The starting design is a 119-residue nanobody with no reliably predicted position on its target, an SRPBCC domain-containing protein from Candidatus Marsarchaeota. All structures and binding outcomes here are computed, and none is measured in an assay.

Target sequence: MCLVQFEEKIVCDKSTDELWGRVSSLDDFTKYWHGTKHLSYTVNGGAIEADIVFAFGGSGHANIEIDNASRTLTITYVQGPFKGTQKIWVEKGFIASSWNVEFNGVYRLLGGWNEKHFRQGTTNALRRLCGEVTEA

Starting binder sequence: QLQLVESGGGLVQPGGSLRLSCEASGFTSSINAIGWYRQAPGKQRELVAFISSAGITGYADSVKGRFTISRDNAKNTVYLQMNSLRPEDTAIYYCAAVVTRSRPQYEYWGKGTPVTVSS

Structure prediction before any mutation:
């Protein structure tokens, strides 16, 4: 089984409201998260469903929850190269994200590449959300 | 319909090389990844290599450094170059394509090409 499970957290001196505004803006998601090539979503009675195209190739489907009280965005990947959860949240002085996903099918062979790539991509996305300049 | 045809299998001595081909026809633009699997008699089928539509590759530990997967998009063909072959590489080799046109995802399989590594 190819489980990718980790948390990244960085210090960020922007206000929590400013950061949360950036995190929770699904229309701008791909500006910060470069591992997502395309995200389209629909809202049905408060439920958010998304179709996602990944930069490494392939497509997936996810449910998205935006919790303004906890300033947490949760993406539950239900179909695609992997399944599980990605969380992105804001705390005073910090922005963080966690992944708990399992790869399936042919994608199981991405093992160590997946964790390294996801971890580095996550750190870069958090830095972009905080307003830092990152390498492409 | 998407069809996959393997070729290139055969009998080879230990230490030898073979190149397998997986030619795709049909809805090839919807292929997200192509993988090579193998199944030896009496054993479970195992994934040995894959290549994504973005060109990212992966290998099982048992073949890493000996097998190389590649793609020729002009011919809609994926190759598996198998070097330094061992008797334990003896199996029927199958290619499979992952296609996402709707939900759920589908895998399409070839009929297989046999490889025998023997003195």
């Amino acid at each position: 089984m190819c489980l990718v499970q980790f948390e990244e957290k960085i210090v960020c001196d922007k206000s929590t409201d400013e950061l949360w505004g950036r995190v929770s803006s699904l229309d701008d998601f791909t500006k910060y998260w470069h591992g997502t090539k395309h995200l389209s979503y629909t809202v049905n009675g408060g439920a958010i469903e998304a179709d996602i195209v990944f930069a490494f190739g392939g497509s997936g489907h996810a449910n998205i929850e935006i919790d303004n009280a906890s300033r947490t965005l949760t993406i539950t990947y239900v179909q695609g190269p992997f399944k599980g959860t990605q969380k992105i949240w804001v705390e005073k002085g910090f922005i963080a994200s966690s992944w708990n996903v399992e790869f399936n099918g042919v994608y199981r062979l991405l093992g160590g590449w997946n964790e390294k790539h996801f971890r580095q991509g996550t750190t870069n996305a958090l830095r972009r959300l905080c307003g830092e300049v990152t390498e492409a | 319909q998407l069809q996959l045809v393997e070729s290139g299998g055969g009998l080879v001595q230990p230490g030898g090389s073979l190149r397998l081909s997986c030619e795709a026809s049909g809805f090839t633009s919807s292929i997200n990844a192509i993988g090579w699997y193998r199944q030896a008699p009496g054993k479970q089928r195992e994934l040995v290599a894959f290549i994504s539509s973005a060109g990212i590759t992966g290998y099982a530990d048992s073949v890493k450094g000996r097998f190389t997967i590649s793609r020729d998009n002009a011919k809609n063909t994926v190759y598996l170059q198998m070097n330094s072959l061992r008797p334990e590489d003896t199996a029927i080799y199958y290619c499979a394509a992952v296609v996402t046109r709707s939900r759920p995802q589908y895998e399409y399989w070839g009929k297989g090409t046999p490889v025998t590594v023997s003195s």

Numbering runs sequentially along each chain, without an antibody scheme. Each candidate makes substitutions in the parent sequence, the best binder so far. CDR1, CDR2 and CDR3 are the binder's variable loops.

## Candidate 1

S52L in CDR2 and Q105D in CDR3 replace polar residues whose contacts are unknown. Does this candidate hold the target more tightly?

Seemingly not; its predicted grip stays similar. Its placement also remains uncertain, so no contact explains the result, and the parent sequence stays.

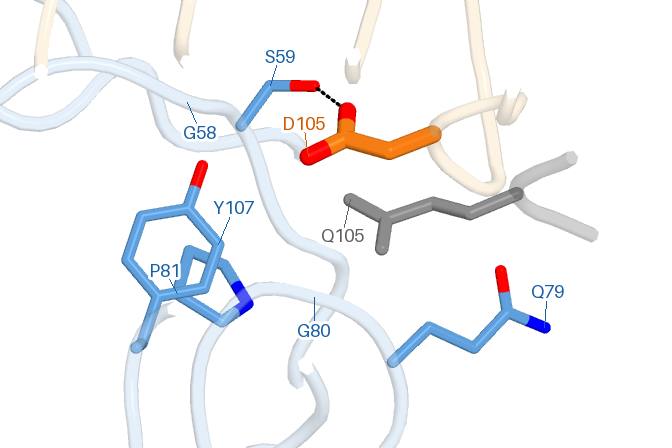
Q105D, with the old side chain gray, the new one orange, and target residues including Q79, G80 and P81 blue. These views use one predicted model apiece and draw its polar contacts as dashes; only those that persist from model to model count as bonds in the text.

## Candidate 2

S53Y puts an aromatic ring in CDR2, and T100S removes a methyl group from CDR3. Neither original residue has a known partner. Which binds more strongly, candidate or parent sequence?

The parent sequence is predicted to, and is kept. Neither design is placed well enough to show why.

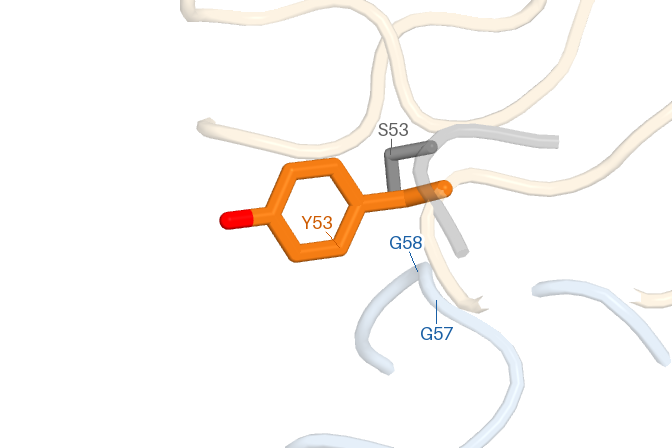
S53Y beside target G57 and G58.

## Candidate 3

N32D adds a negative charge to CDR1 and S52K a positive one to CDR2, at positions with no established contacts. Is binding enhanced?

No, predicted binding is diminished, and the pair is dropped. The binder still lacks a dependable orientation, and either substitution could be responsible.

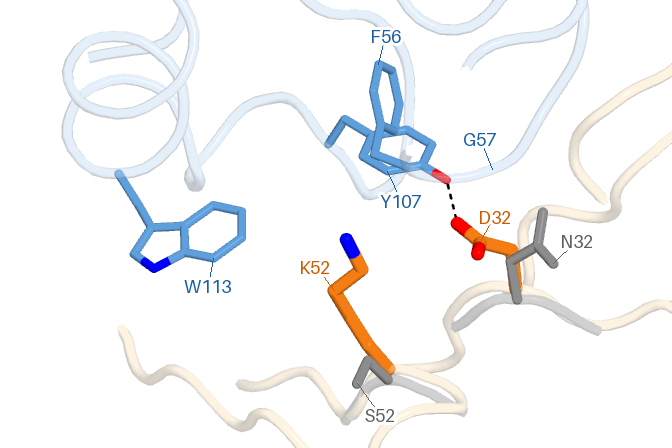
N32D and S52K with target F56, G57, Y107 and W113, the old binder laid onto the new pose.

## Candidate 4

S53M and I56R bring long, flexible side chains to CDR2 positions whose partners are unknown. Is this a stronger binder, a weaker binder, or no change?

A weaker binder, by prediction, so the parent sequence stands. The modelled complex is too uncertain to supply a reason.

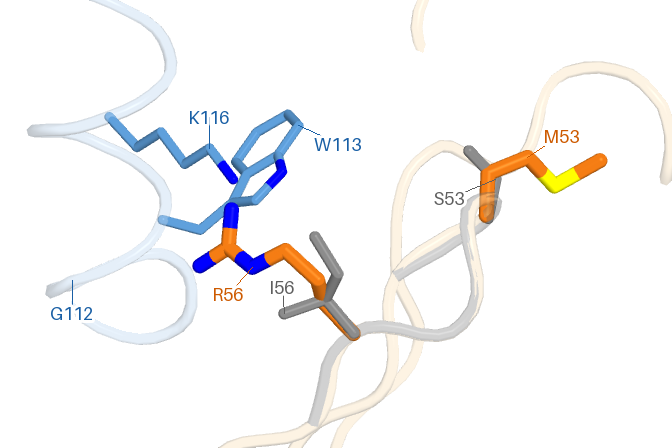
I56R and S53M with target G112, W113 and K116, the old binder laid onto the new pose.

## Candidate 5

F50I and Y59G remove aromatic rings from CDR2, while V98I enlarges a CDR3 side chain. What the original residues touch is unresolved. Would this compromise the binder's hold?

Yes, the predicted hold weakens, and none is retained. Losing aromatic surface may matter, but there is no trustworthy interface against which to check that idea.

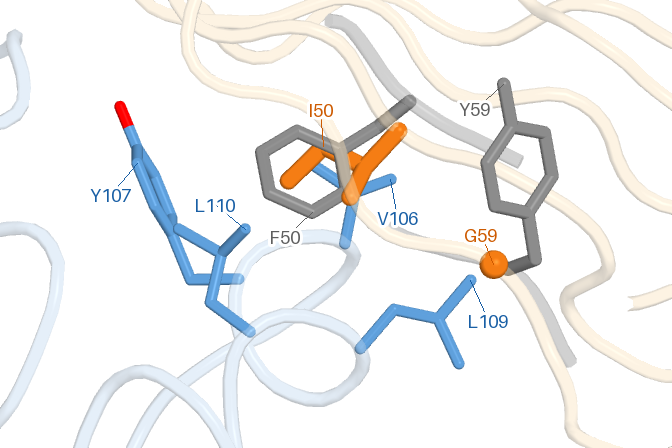
F50I and Y59G with target V106, Y107, L109 and L110.

## Candidate 6

G58T gives a CDR2 glycine a side chain, and R103P swaps a CDR3 charge for rigid proline. Neither position has assignable contacts. Does the candidate grip more tightly?

Seemingly not; its computed grip loosens, and it is set aside. Its placement is too doubtful to reveal the cause.

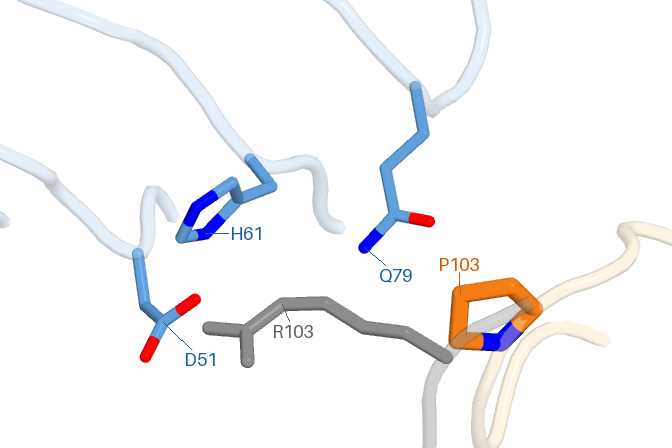
R103P with target D51, H61 and Q79.

## Candidate 7

N32D turns a CDR1 amide into an acid, and I56F makes a CDR2 side chain aromatic. The old residues have no reliable contacts. How does the candidate rank against the parent sequence?

It is predicted to bind far more strongly and becomes the parent sequence. The binder now takes a defined position, with its D32 against target G58 and its F56 against target F56 and W113. Aromatic packing plausibly anchors CDR2, while the target glycine leaves room for aspartate to approach. Neither substitution is isolated, though candidate 3 shows that N32D does not guarantee a gain.

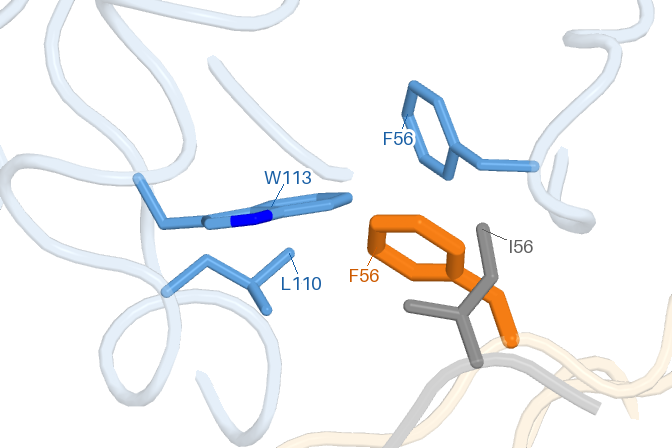
I56F with target F56, L110 and W113.

## Candidate 8

S52T, F56W and T57M all enlarge CDR2 residues. Binder S52 hydrogen-bonds to the backbone of target F56, binder F56 rests against target F56 and W113, and binder T57 grazes target L110. Is binding enhanced?

No, it is predicted to diminish, and the parent sequence stays. Binder T52 keeps the hydrogen bond, but M57 has no lasting contact. Binder W56 still meets target F56 while trading W113 for H117. The larger ring may fit this patch less well, although its effect cannot be separated from the others.

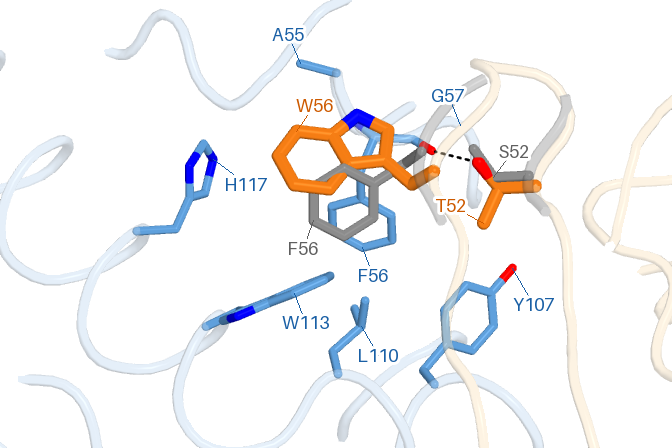
F56W and S52T with target residues including F56, W113 and H117.

## Candidate 9

S52T is now paired with S102P in CDR3. Binder S52 bonds to the target F56 backbone, and S102 only brushes target Q79. Stronger binder, weaker binder, or no change?

A weaker binder is predicted, so neither is kept. Threonine again preserves the bond, while proline makes no steady contact. The contacts explain little: the extra methyl group may crowd the site, or proline may distort the loop.

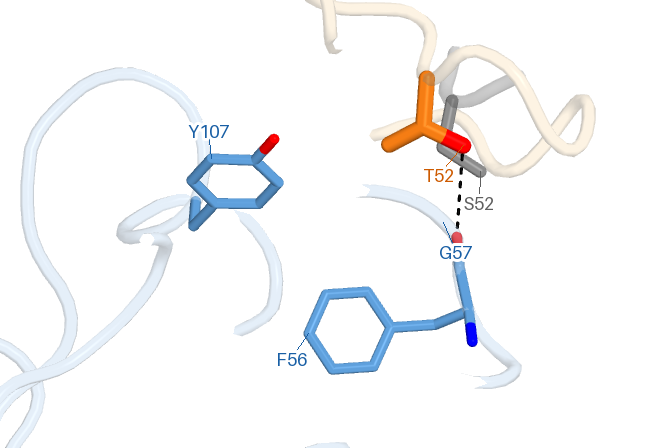
S52T with target F56, G57 and Y107.

## Candidate 10

D32H, G35L and F50M span CDR1 and CDR2. Binder D32 lies against target G58, binder G35 grazes target V106, and binder F50 covers target V106, Y107, L109 and L110. Would these substitutions compromise the hold?

Yes, the predicted hold is far weaker, and the candidate is discarded. It no longer has a dependable position. Leucine may crowd the target helix where glycine leaves space, but any of the substitutions could contribute.

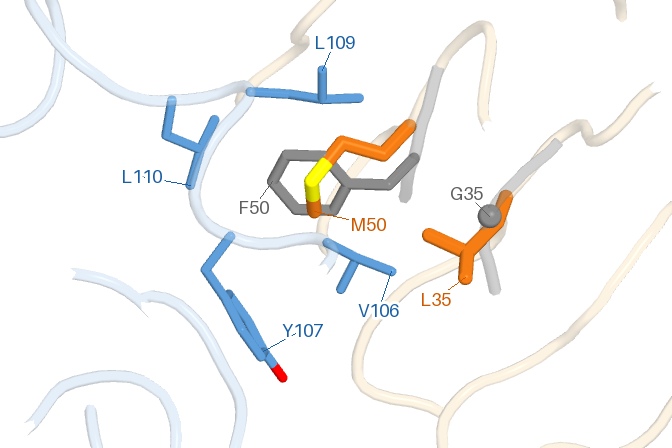
F50M and G35L with target V106, Y107, L109 and L110.

## Candidate 11

D32L makes the residue beside target G58 hydrophobic, and R101H replaces a CDR3 arginine with no steady target contact. Does this candidate hold on more tightly?

Seemingly not; its predicted grip loosens greatly, and the parent sequence remains. Binder L32 only skims target G57, G58, S59 and Y107, while binder H101 stays unengaged. Leucine may be a poor match for this stretch of polar backbone and serine, though an indirect effect of R101H is possible.

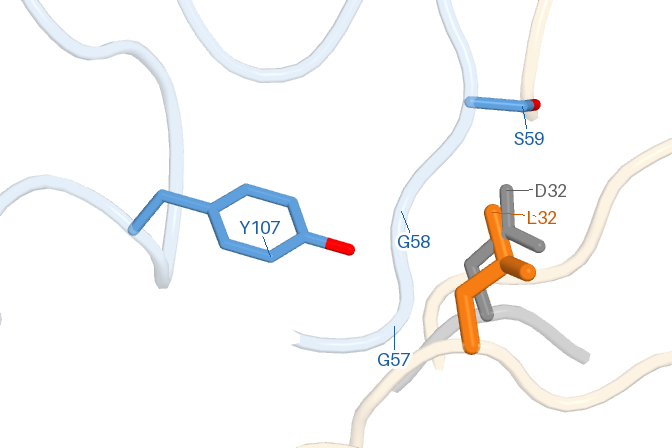
D32L with target G57, G58, S59 and Y107.

## Candidate 12

S52G removes the serine that bonds to the target F56 backbone. R103L replaces an arginine that forms a salt bridge with target D51 and both packs against and hydrogen-bonds to target H61. Which binds more strongly, candidate or parent sequence?

The parent sequence, by a wide predicted margin, and it is kept. The candidate cannot be placed reliably. Neither new residue has a polar side chain, so lost polar contacts at either site are a likely cause.

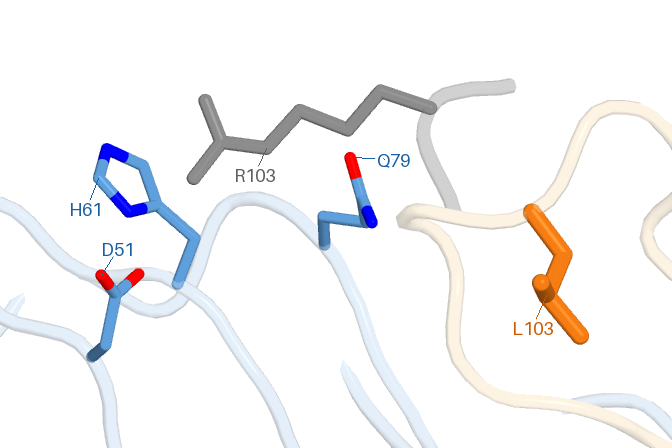
R103L with target D51, H61 and Q79, the candidate laid onto the earlier design's pose.

## Candidate 13

F50D puts an acid in place of the ring covering target V106, Y107, L109 and L110. S53N replaces a serine that brushes target G57 and G58, and R101Q changes a residue with no steady partner. Is binding enhanced?

Yes, predicted binding is enhanced, and all three enter the parent sequence. Binder D50 still lies against target V106, L109 and L110, and hydrogen-bonds to the backbone of both leucines. Binder N53 bonds to the target G58 backbone, while Q101 remains unengaged.

Elsewhere, binder A33 now meets target Y107, binder Q105 meets target G80, and binder E107 bonds to the target V106 backbone. The new hydrogen bonds may account for the gain, but no single substitution can claim it.

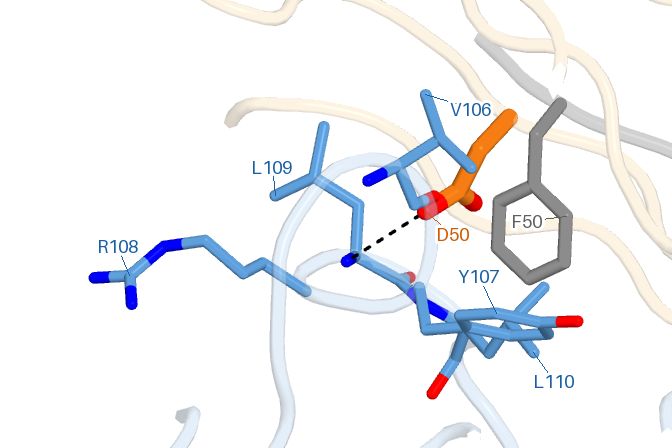
F50D with target V106, Y107, R108, L109 and L110.

## Candidate 14

G35A adds a methyl group where the binder grazes target V106. S52I replaces the serine bonded to the target F56 backbone, and R103K replaces an arginine now resting on target Q79. Stronger binder, weaker binder, or no change?

A far weaker binder is predicted, with no reliable placement, and it is dropped. Isoleucine lacks serine's hydroxyl, and added bulk at binder position 35 or 52 may prevent a close approach. The lysine's share is unknown.

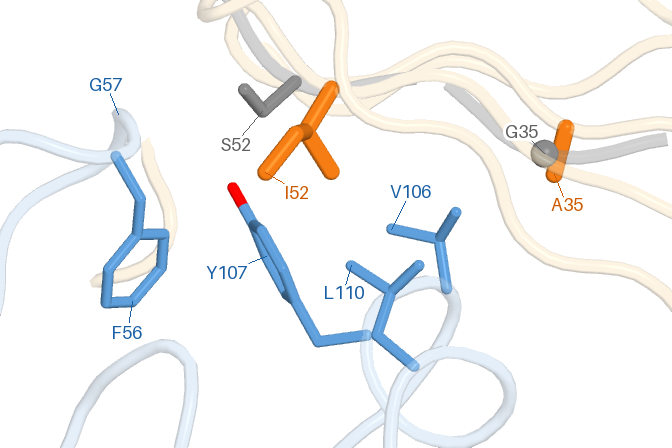
S52I and G35A with target F56, G57, V106, Y107 and L110.

## Candidate 15

D32S shortens an aspartate that lies against target G58 and now hydrogen-bonds to the backbone and side chain of target S59. G58A enlarges the binder's own G58, which lightly touches target L109 and L110. Would the pair compromise the hold?

Yes, the computed hold weakens greatly, so the parent sequence stays. Binder S32 hydrogen-bonds to target Y107 instead, and binder A58 packs against the target leucines. These new contacts apparently fail to make up for those lost at target G58 and S59, though the alanine may carry its own cost.

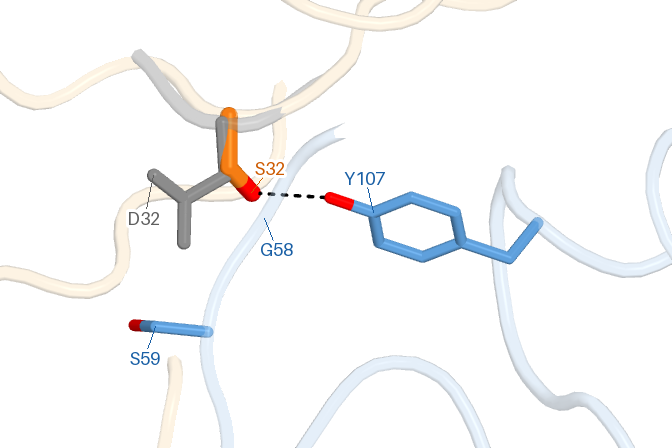
D32S with target G58, S59 and Y107.

## Candidate 16

D50F restores phenylalanine where aspartate touches target V106, L109 and L110 and bonds to the leucines' backbone. P104R replaces a CDR3 proline with no steady target contact. Does this candidate hold on more tightly?

Seemingly yes; its predicted grip tightens, and both are kept. Binder F50 again covers target V106, Y107, L109 and L110, while binder R104 just brushes target Q79. Binder Q105 loses a contact with target Q79, and binder E107 loses its bond to target V106.

The ring plausibly suits this hydrophobic patch, and removing proline may let CDR3 settle differently. Since both directions of the swap at position 50 accompany predicted gains, the companion substitutions may matter as much as the swap.

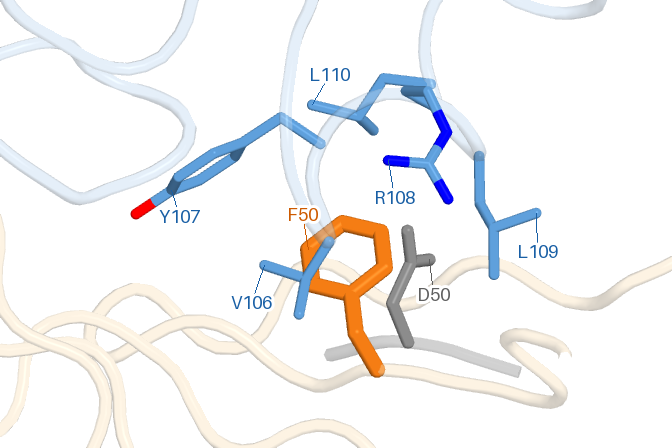
D50F with target V106, Y107, R108, L109 and L110.

## What the predictions favor

Candidate 16 is the best design overall, with a confidently modelled interface and far stronger predicted binding than the start. It carries N32D, S53N, I56F, R101Q and P104R.

Final binder sequence: QLQLVESGGGLVQPGGSLRLSCEASGFTSSIDAIGWYRQAPGKQRELVAFISNAGFTGYADSVKGRFTISRDNAKNTVYLQMNSLRPEDTAIYYCAAVVTQSRRQYEYWGKGTPVTVSS

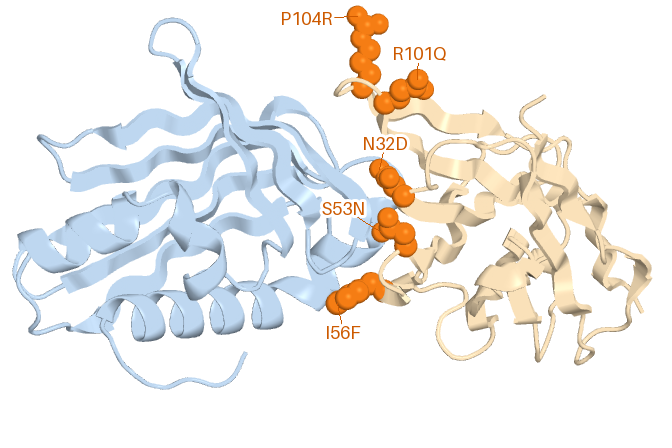
The whole final complex, with the target pale blue, the binder pale orange, and side chains that differ from the start as orange spheres.

The predictions favor hydrophobic cover for the target's helical V106, Y107, L109 and L110. Binder F50 spans this patch, joined at target V106 by binder V98 and framework residues Y37 and L47. Aspartate is also accommodated at position 50, where it bonds to the target backbone. Binder A54 and F56 supply further packing against target F56.

Along the target's F56 to S59 stretch, the favored side chains are compact and polar. Binder D32 lies against target G58, and binder S52 and N53 bond to the backbone of target F56 and G58, respectively. In CDR3, the predictions favor arginine at 103, which forms salt bridges with target E49 and D51 and hydrogen-bonds to target H61, while binder Q105 rests on target G80.

The predictions argue against replacing binder D32, S52 or R103, and against enlarging binder G35, F56 or G58. Each of those changes comes in combination with others, so the case is strongest where predicted losses recur, at positions 32, 52 and 103.